Designing a nanobody against a PIN domain-containing protein from Emticicia

The site on this Emticicia PIN domain-containing protein posed a mixed chemical problem. Hydrophobic side chains from its strands and helices lay close to acidic loop residues and exposed backbone groups. A binder had to cover the greasy surface without leaving the neighboring polar groups short of partners.

Target sequence: MKTYIVDANVLMSILISGKAVYRNLLKEYVFLSSDFAFIEIDKYQKVILQKAKLDNDSFKHFSYFVFSNVHFLPNYVIDENVKQKAIALVSDVDIKDVAYVALSMQLDITLLTRDQVLHDGLRKKGFRSIQMFDDFLRNA

Starting nanobody sequence: QVQLVESGGGLVQVGGSLRLSCVVSGSTFLLIKFGWYRQAPGKRREMVADINVNESTKYAGSVKGRFTISRDNAKKTSYLQMNNVKPEDTGVYYCRLISPLLYWGQGTQVTVSS

Numbering is sequential along each chain and follows no antibody convention. All structures and changes in binding described here were computed, and none was checked by experiment.

In the starting model, the nanobody's CDR1 lay against target V30, L32, L73, Q106 and L107. CDR2 met target T3, L107 and D108, while CDR3 covered target L73, P74, Y76, V77 and L107 and reached D79. Each design was made from the best design so far and compared with it.

1. L102D replaced a CDR3 leucine that packed against target Y76 and V77 and made a backbone hydrogen bond to Y76. The mutation was predicted to be very harmful and was dropped. No reliable binding pose emerged. A short, charged side chain is probably a poor substitute for leucine against an aromatic ring and a valine.

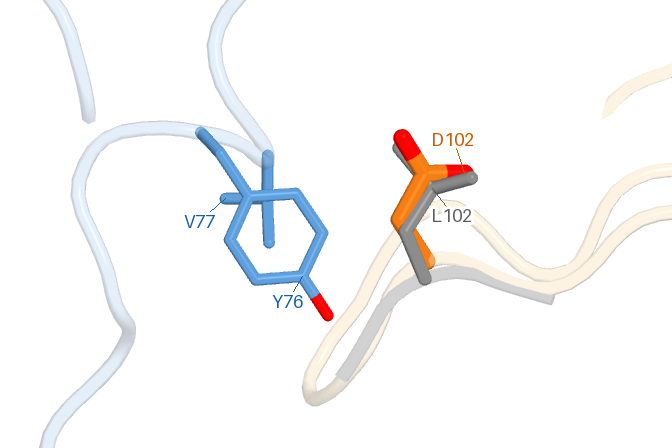
L102D near target Y76 and V77, overlaid on the earlier pose, with the old side chain gray, the new one orange and target residues blue. Each close-up shows one of several predicted models, with close polar atoms joined by dashes; some don't hold up in repeat predictions, and the text doesn't count them.

2. N52F/N54D changed two CDR2 asparagines: N52 hydrogen-bonded to the backbone of target L107 and D108, and N54 to that of T3. This design was far inferior by the score and was discarded. The complex could not be modelled with confidence. Phenylalanine has no hydrogen-bonding group and aspartate lacks the amide donor, so either could have been responsible.

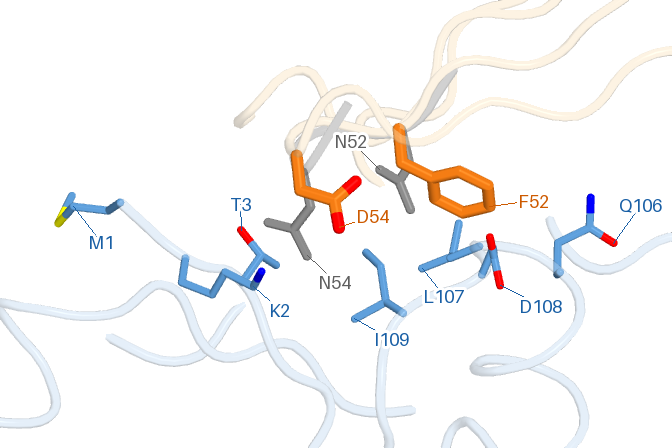
N52F/N54D overlaid on the earlier pose, near target M1 to T3 and Q106 to I109.

3. S56Q/R96L altered a CDR2 serine hydrogen-bonded to target D108 and a CDR3 arginine salt-bridged to target D79. The pair was expected to hurt badly and was not kept. Q56 only grazed D108, and L96 found no consistent partner. The binder also lost the N54 bond to target T3 and the I98 packing on target V77. Weakening both links to the aspartates may have loosened the whole interface.

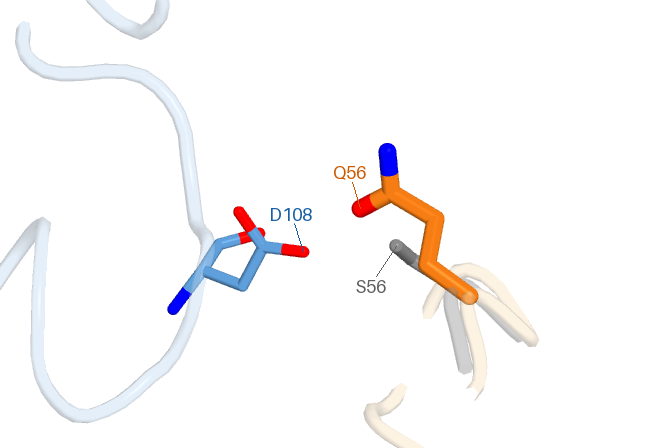
S56Q beside target D108.

4. K58R exchanged a CDR2 lysine that lay against target D108 and formed a salt bridge with it. The mutation was predicted to be beneficial and was carried forward. R58 instead hydrogen-bonded to the backbone of target M105 and Q106. Carbonyls near the end of a helix often lack partners, and arginine's several donors probably suited them well.

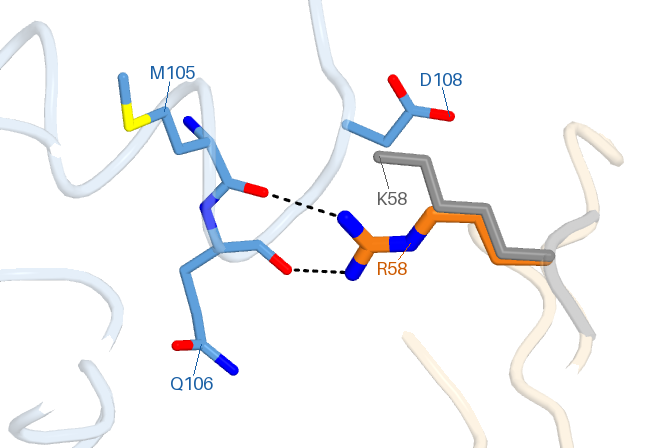
K58R with target M105, Q106 and D108.

5. N52T/V53L changed the asparagine bonded to the backbone of target L107 and D108, along with the adjacent valine, which packed on target T3. By the score the design was far inferior, and it was set aside. Both new residues made only marginal contact, and binder R58 lost its bond to target Q106. Threonine may have been too short to replace the amide, though leucine could share the blame.

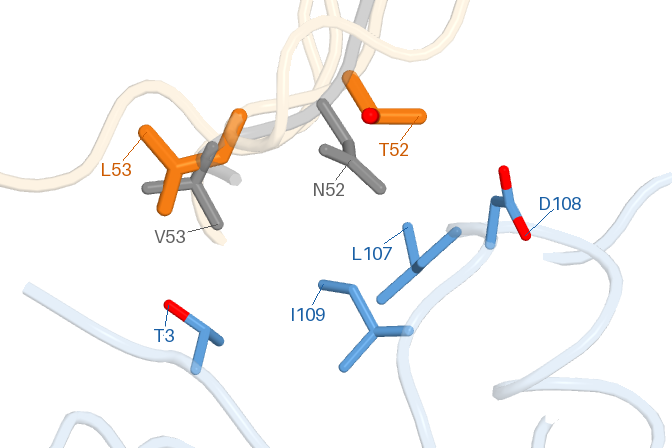
N52T/V53L with target T3, L107, D108 and I109.

6. I32W/P100Y put aromatic rings in place of CDR1 I32, which sat on target L32, L73 and L107, and CDR3 P100, which touched target L73. The combination was predicted to be strongly deleterious and was dropped. It gave no dependable pose. Two large rings may have crowded the same hydrophobic patch, but neither was tested alone.

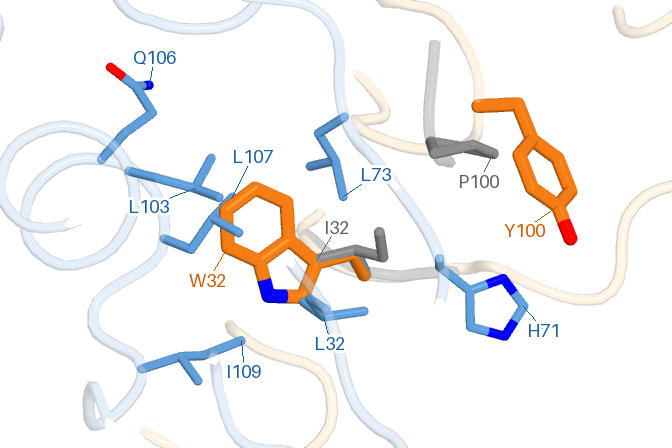
I32W/P100Y overlaid on the earlier pose, with target residues including L32, H71, L73 and L107.

7. L101F replaced a CDR3 leucine resting on target P74 and Y76. It was expected to hurt considerably, so the leucine stayed. F101 packed on P74 alone, and binder L102 lost its backbone bond to Y76, although binder R58 gained contact with target D108. The rigid ring may have pushed this part of the loop away from the tyrosine.

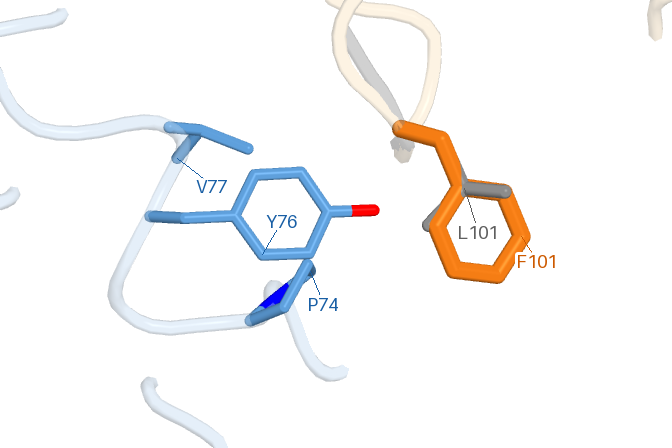
L101F with target P74, Y76 and V77.

8. L102Y returned to the leucine that lay on target Y76 and V77. The mutation was predicted to be very harmful and was not kept. The model gave no trustworthy pose. Since tyrosine and aspartate both fared poorly, this position seemed to prefer a moderately sized aliphatic side chain.

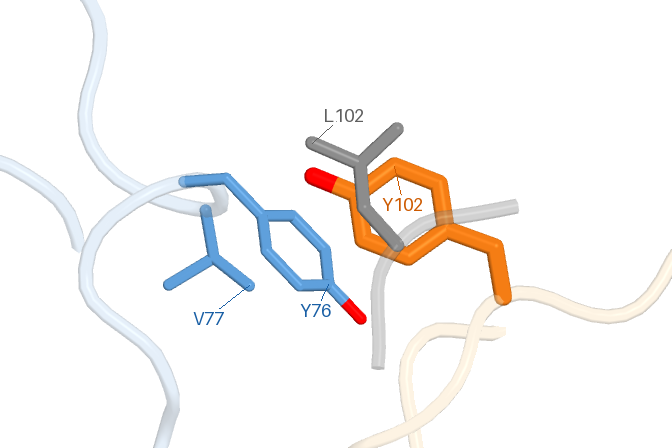
L102Y with target Y76 and V77.

9. I98L swapped the CDR3 isoleucine packed against target V77 and L107 for its isomer. The design was far inferior by the score and was discarded. Its placement on the target was uncertain. Because size and hydrophobicity hardly changed, the likely cause was shape: isoleucine branches nearer the backbone.

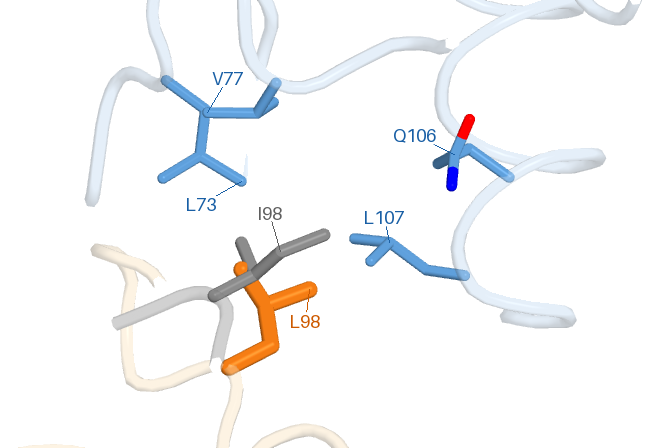
I98L with target L73, V77, Q106 and L107.

10. V53A/L101G trimmed the valine on target T3 and removed the side chain resting on target P74 and Y76. The pair was predicted to be helpful, and both mutations were carried forward. A53 only brushed T3, G101 only brushed Y76 and V77, and binder L102 lost its backbone bond to Y76. These contacts did not explain the gain. Glycine may have relaxed CDR3, but its effect was not isolated.

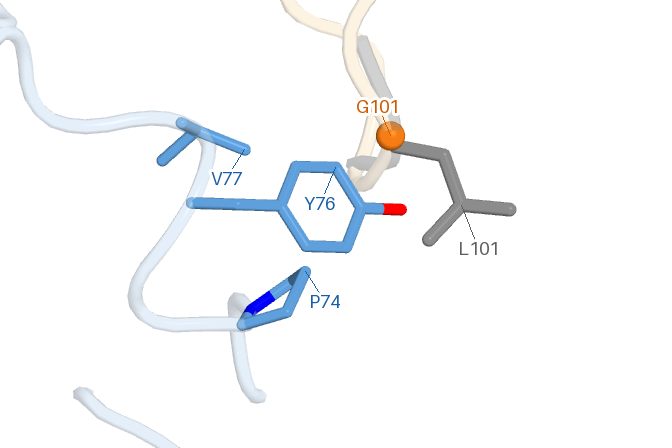
L101G with target P74, Y76 and V77.

11. I98L was tried again in this new background, where the isoleucine still packed on target V77 and L107. It was again expected to hurt badly and was dropped. No convincing pose was found, suggesting that the preference for isoleucine's shape had survived the nearby glycine.

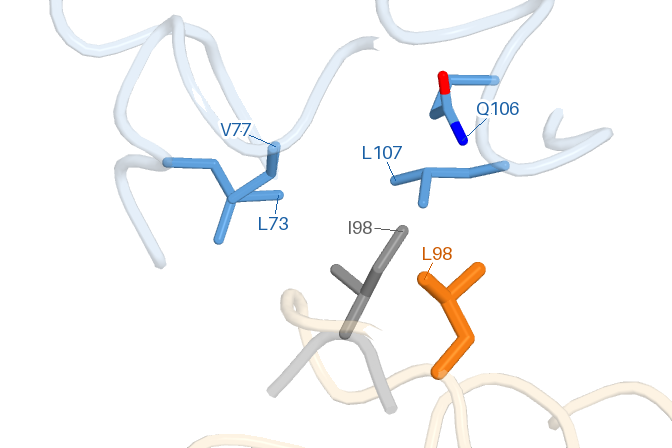
I98L with target L73, V77, Q106 and L107.

12. L102D was also repeated, the leucine now packing only on target Y76. The mutation was predicted to be strongly deleterious, and leucine was retained. Once more the complex was poorly defined. With the backbone bond already gone, this pointed to the nonpolar side chain itself as important.

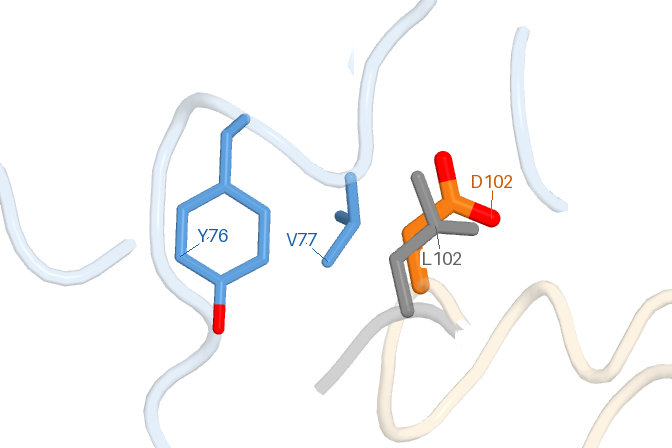
L102D overlaid on the earlier pose, with target Y76 and V77.

13. K33L/A53I changed a CDR1 lysine that hydrogen-bonded to the backbone of target Q106 and lay on L107, plus the alanine that grazed target T3. The design was superior by the score, and both mutations were kept. L33 packed on L107, and I53 restored packing on T3. Binder R58 regained its bond to the backbone of target M105, and binder I98 added contact with target Q106. Better nonpolar packing plausibly outweighed the lost lysine bond, though the credit could not be divided.

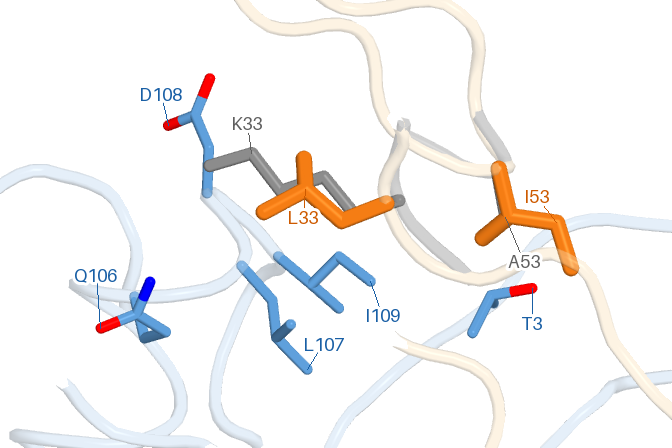
K33L/A53I with target T3 and Q106 to I109.

14. P100S replaced a CDR3 proline that by now only skimmed target L73, P74 and V77. The mutation was expected to help and was carried forward. S100 made similarly faint contact with L73 and P74, so the contacts offered no explanation. A small polar residue may simply have given the loop more freedom.

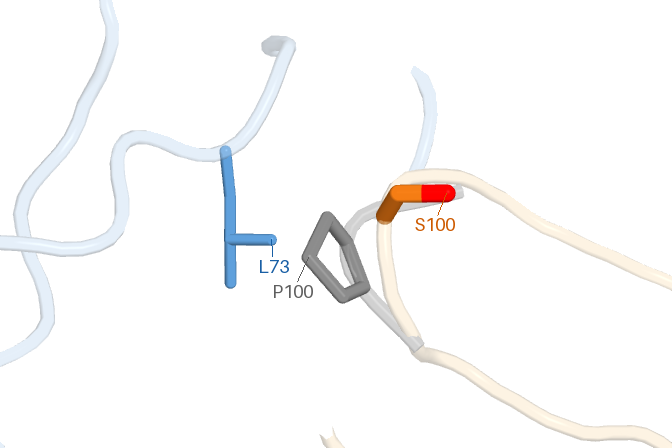
P100S beside target L73.

15. S56R/S99V changed the serine hydrogen-bonded to target D108 and a CDR3 serine that scarcely reached target L73. The pair was predicted to be harmful and was dropped. R56 formed a salt bridge with D108, while V99 remained marginal against L73. The salt bridge may not have repaid the cost of ordering a long side chain, or valine may have disturbed CDR3.

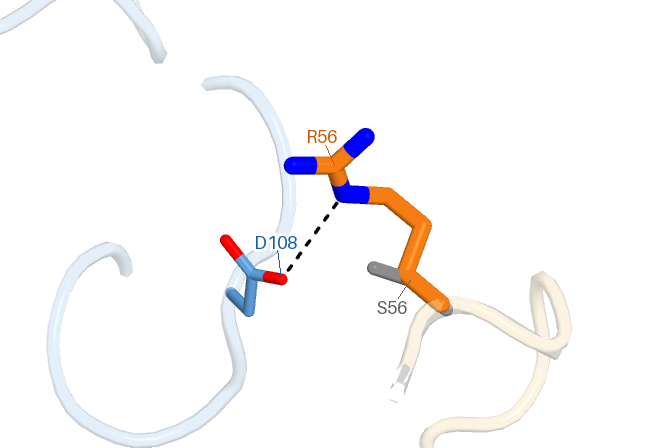
S56R beside target D108.

16. I53H replaced the isoleucine packed on target T3. By the score this design was far inferior, so isoleucine stayed. No pose could be assigned with confidence. A polar ring was probably a poor fit where alanine, valine and isoleucine had all been accommodated.

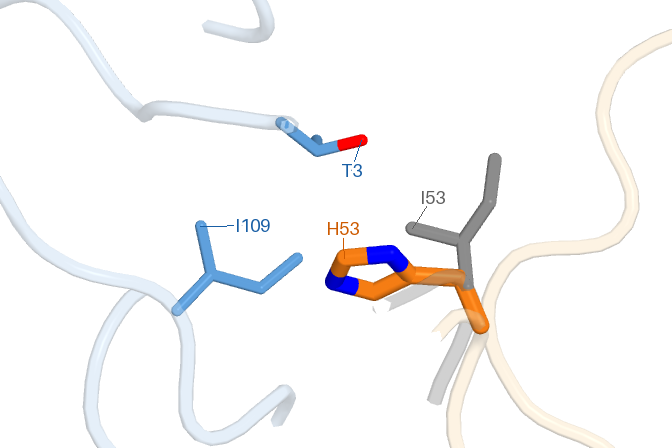
I53H with target T3 and I109.

17. I53L/R96P altered the same isoleucine on target T3 and the arginine salt-bridged to target D79. The combination was predicted to be very harmful and was discarded. It yielded no reliable pose. Proline removed the charge and could have distorted CDR3, but leucine at 53 had also appeared in design 5, so neither could be singled out.

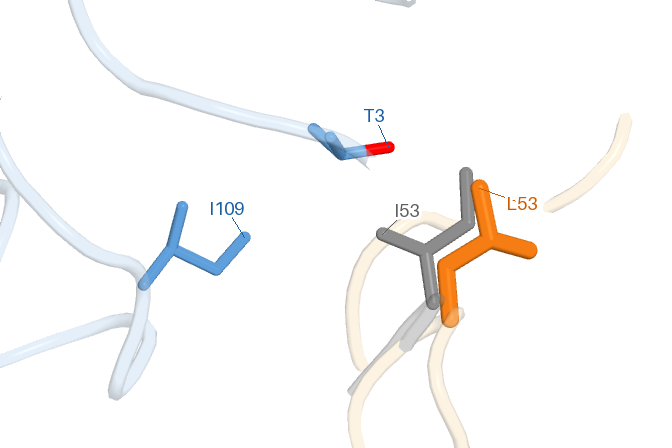
I53L overlaid on the earlier pose, with target T3 and I109.

The best design overall was design 14, carrying K33L/V53I/K58R/P100S/L101G relative to the start. It was far superior to the starting nanobody by the score, and its interface was modelled with confidence.

Final nanobody sequence: QVQLVESGGGLVQVGGSLRLSCVVSGSTFLLILFGWYRQAPGKRREMVADININESTRYAGSVKGRFTISRDNAKKTSYLQMNNVKPEDTGVYYCRLISSGLYWGQGTQVTVSS

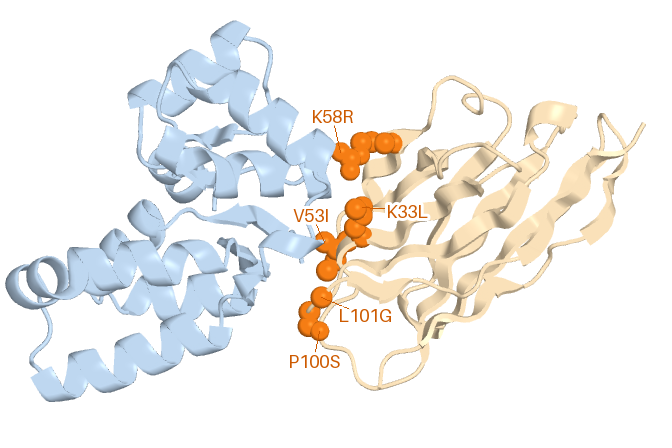
The final complex, with the target pale blue, the binder pale orange and side chains that differ from the start as orange spheres.

For this target, the predictions favored aliphatic side chains of the right shape on the hydrophobic surface. Binder I32 covered target L32, L73 and L107, with binder L33 also on L107. Binder I98 fitted target V77, Q106 and L107, binder L102 lay on target Y76, and binder I53 on target T3. The evidence was clearest at 98 and 102, where single mutations were tested.

Around that core, the predictions favored hydrogen bonds to the target backbone: binder N52 to L107 and D108, N54 to T3, and R58 to M105 and Q106. Binder S56 and R96 served the target's D108 and D79. Of these polar positions, only 58 was tested alone. At binder 100 and 101, small residues were preferred, although they made little contact.

The predictions argued against leucine at binder 98, aspartate or tyrosine at 102, histidine at 53 and phenylalanine at 101. Less certainly, they discouraged large rings at 32 and 100, leucine at 53, and replacing N52, N54, S56 or R96.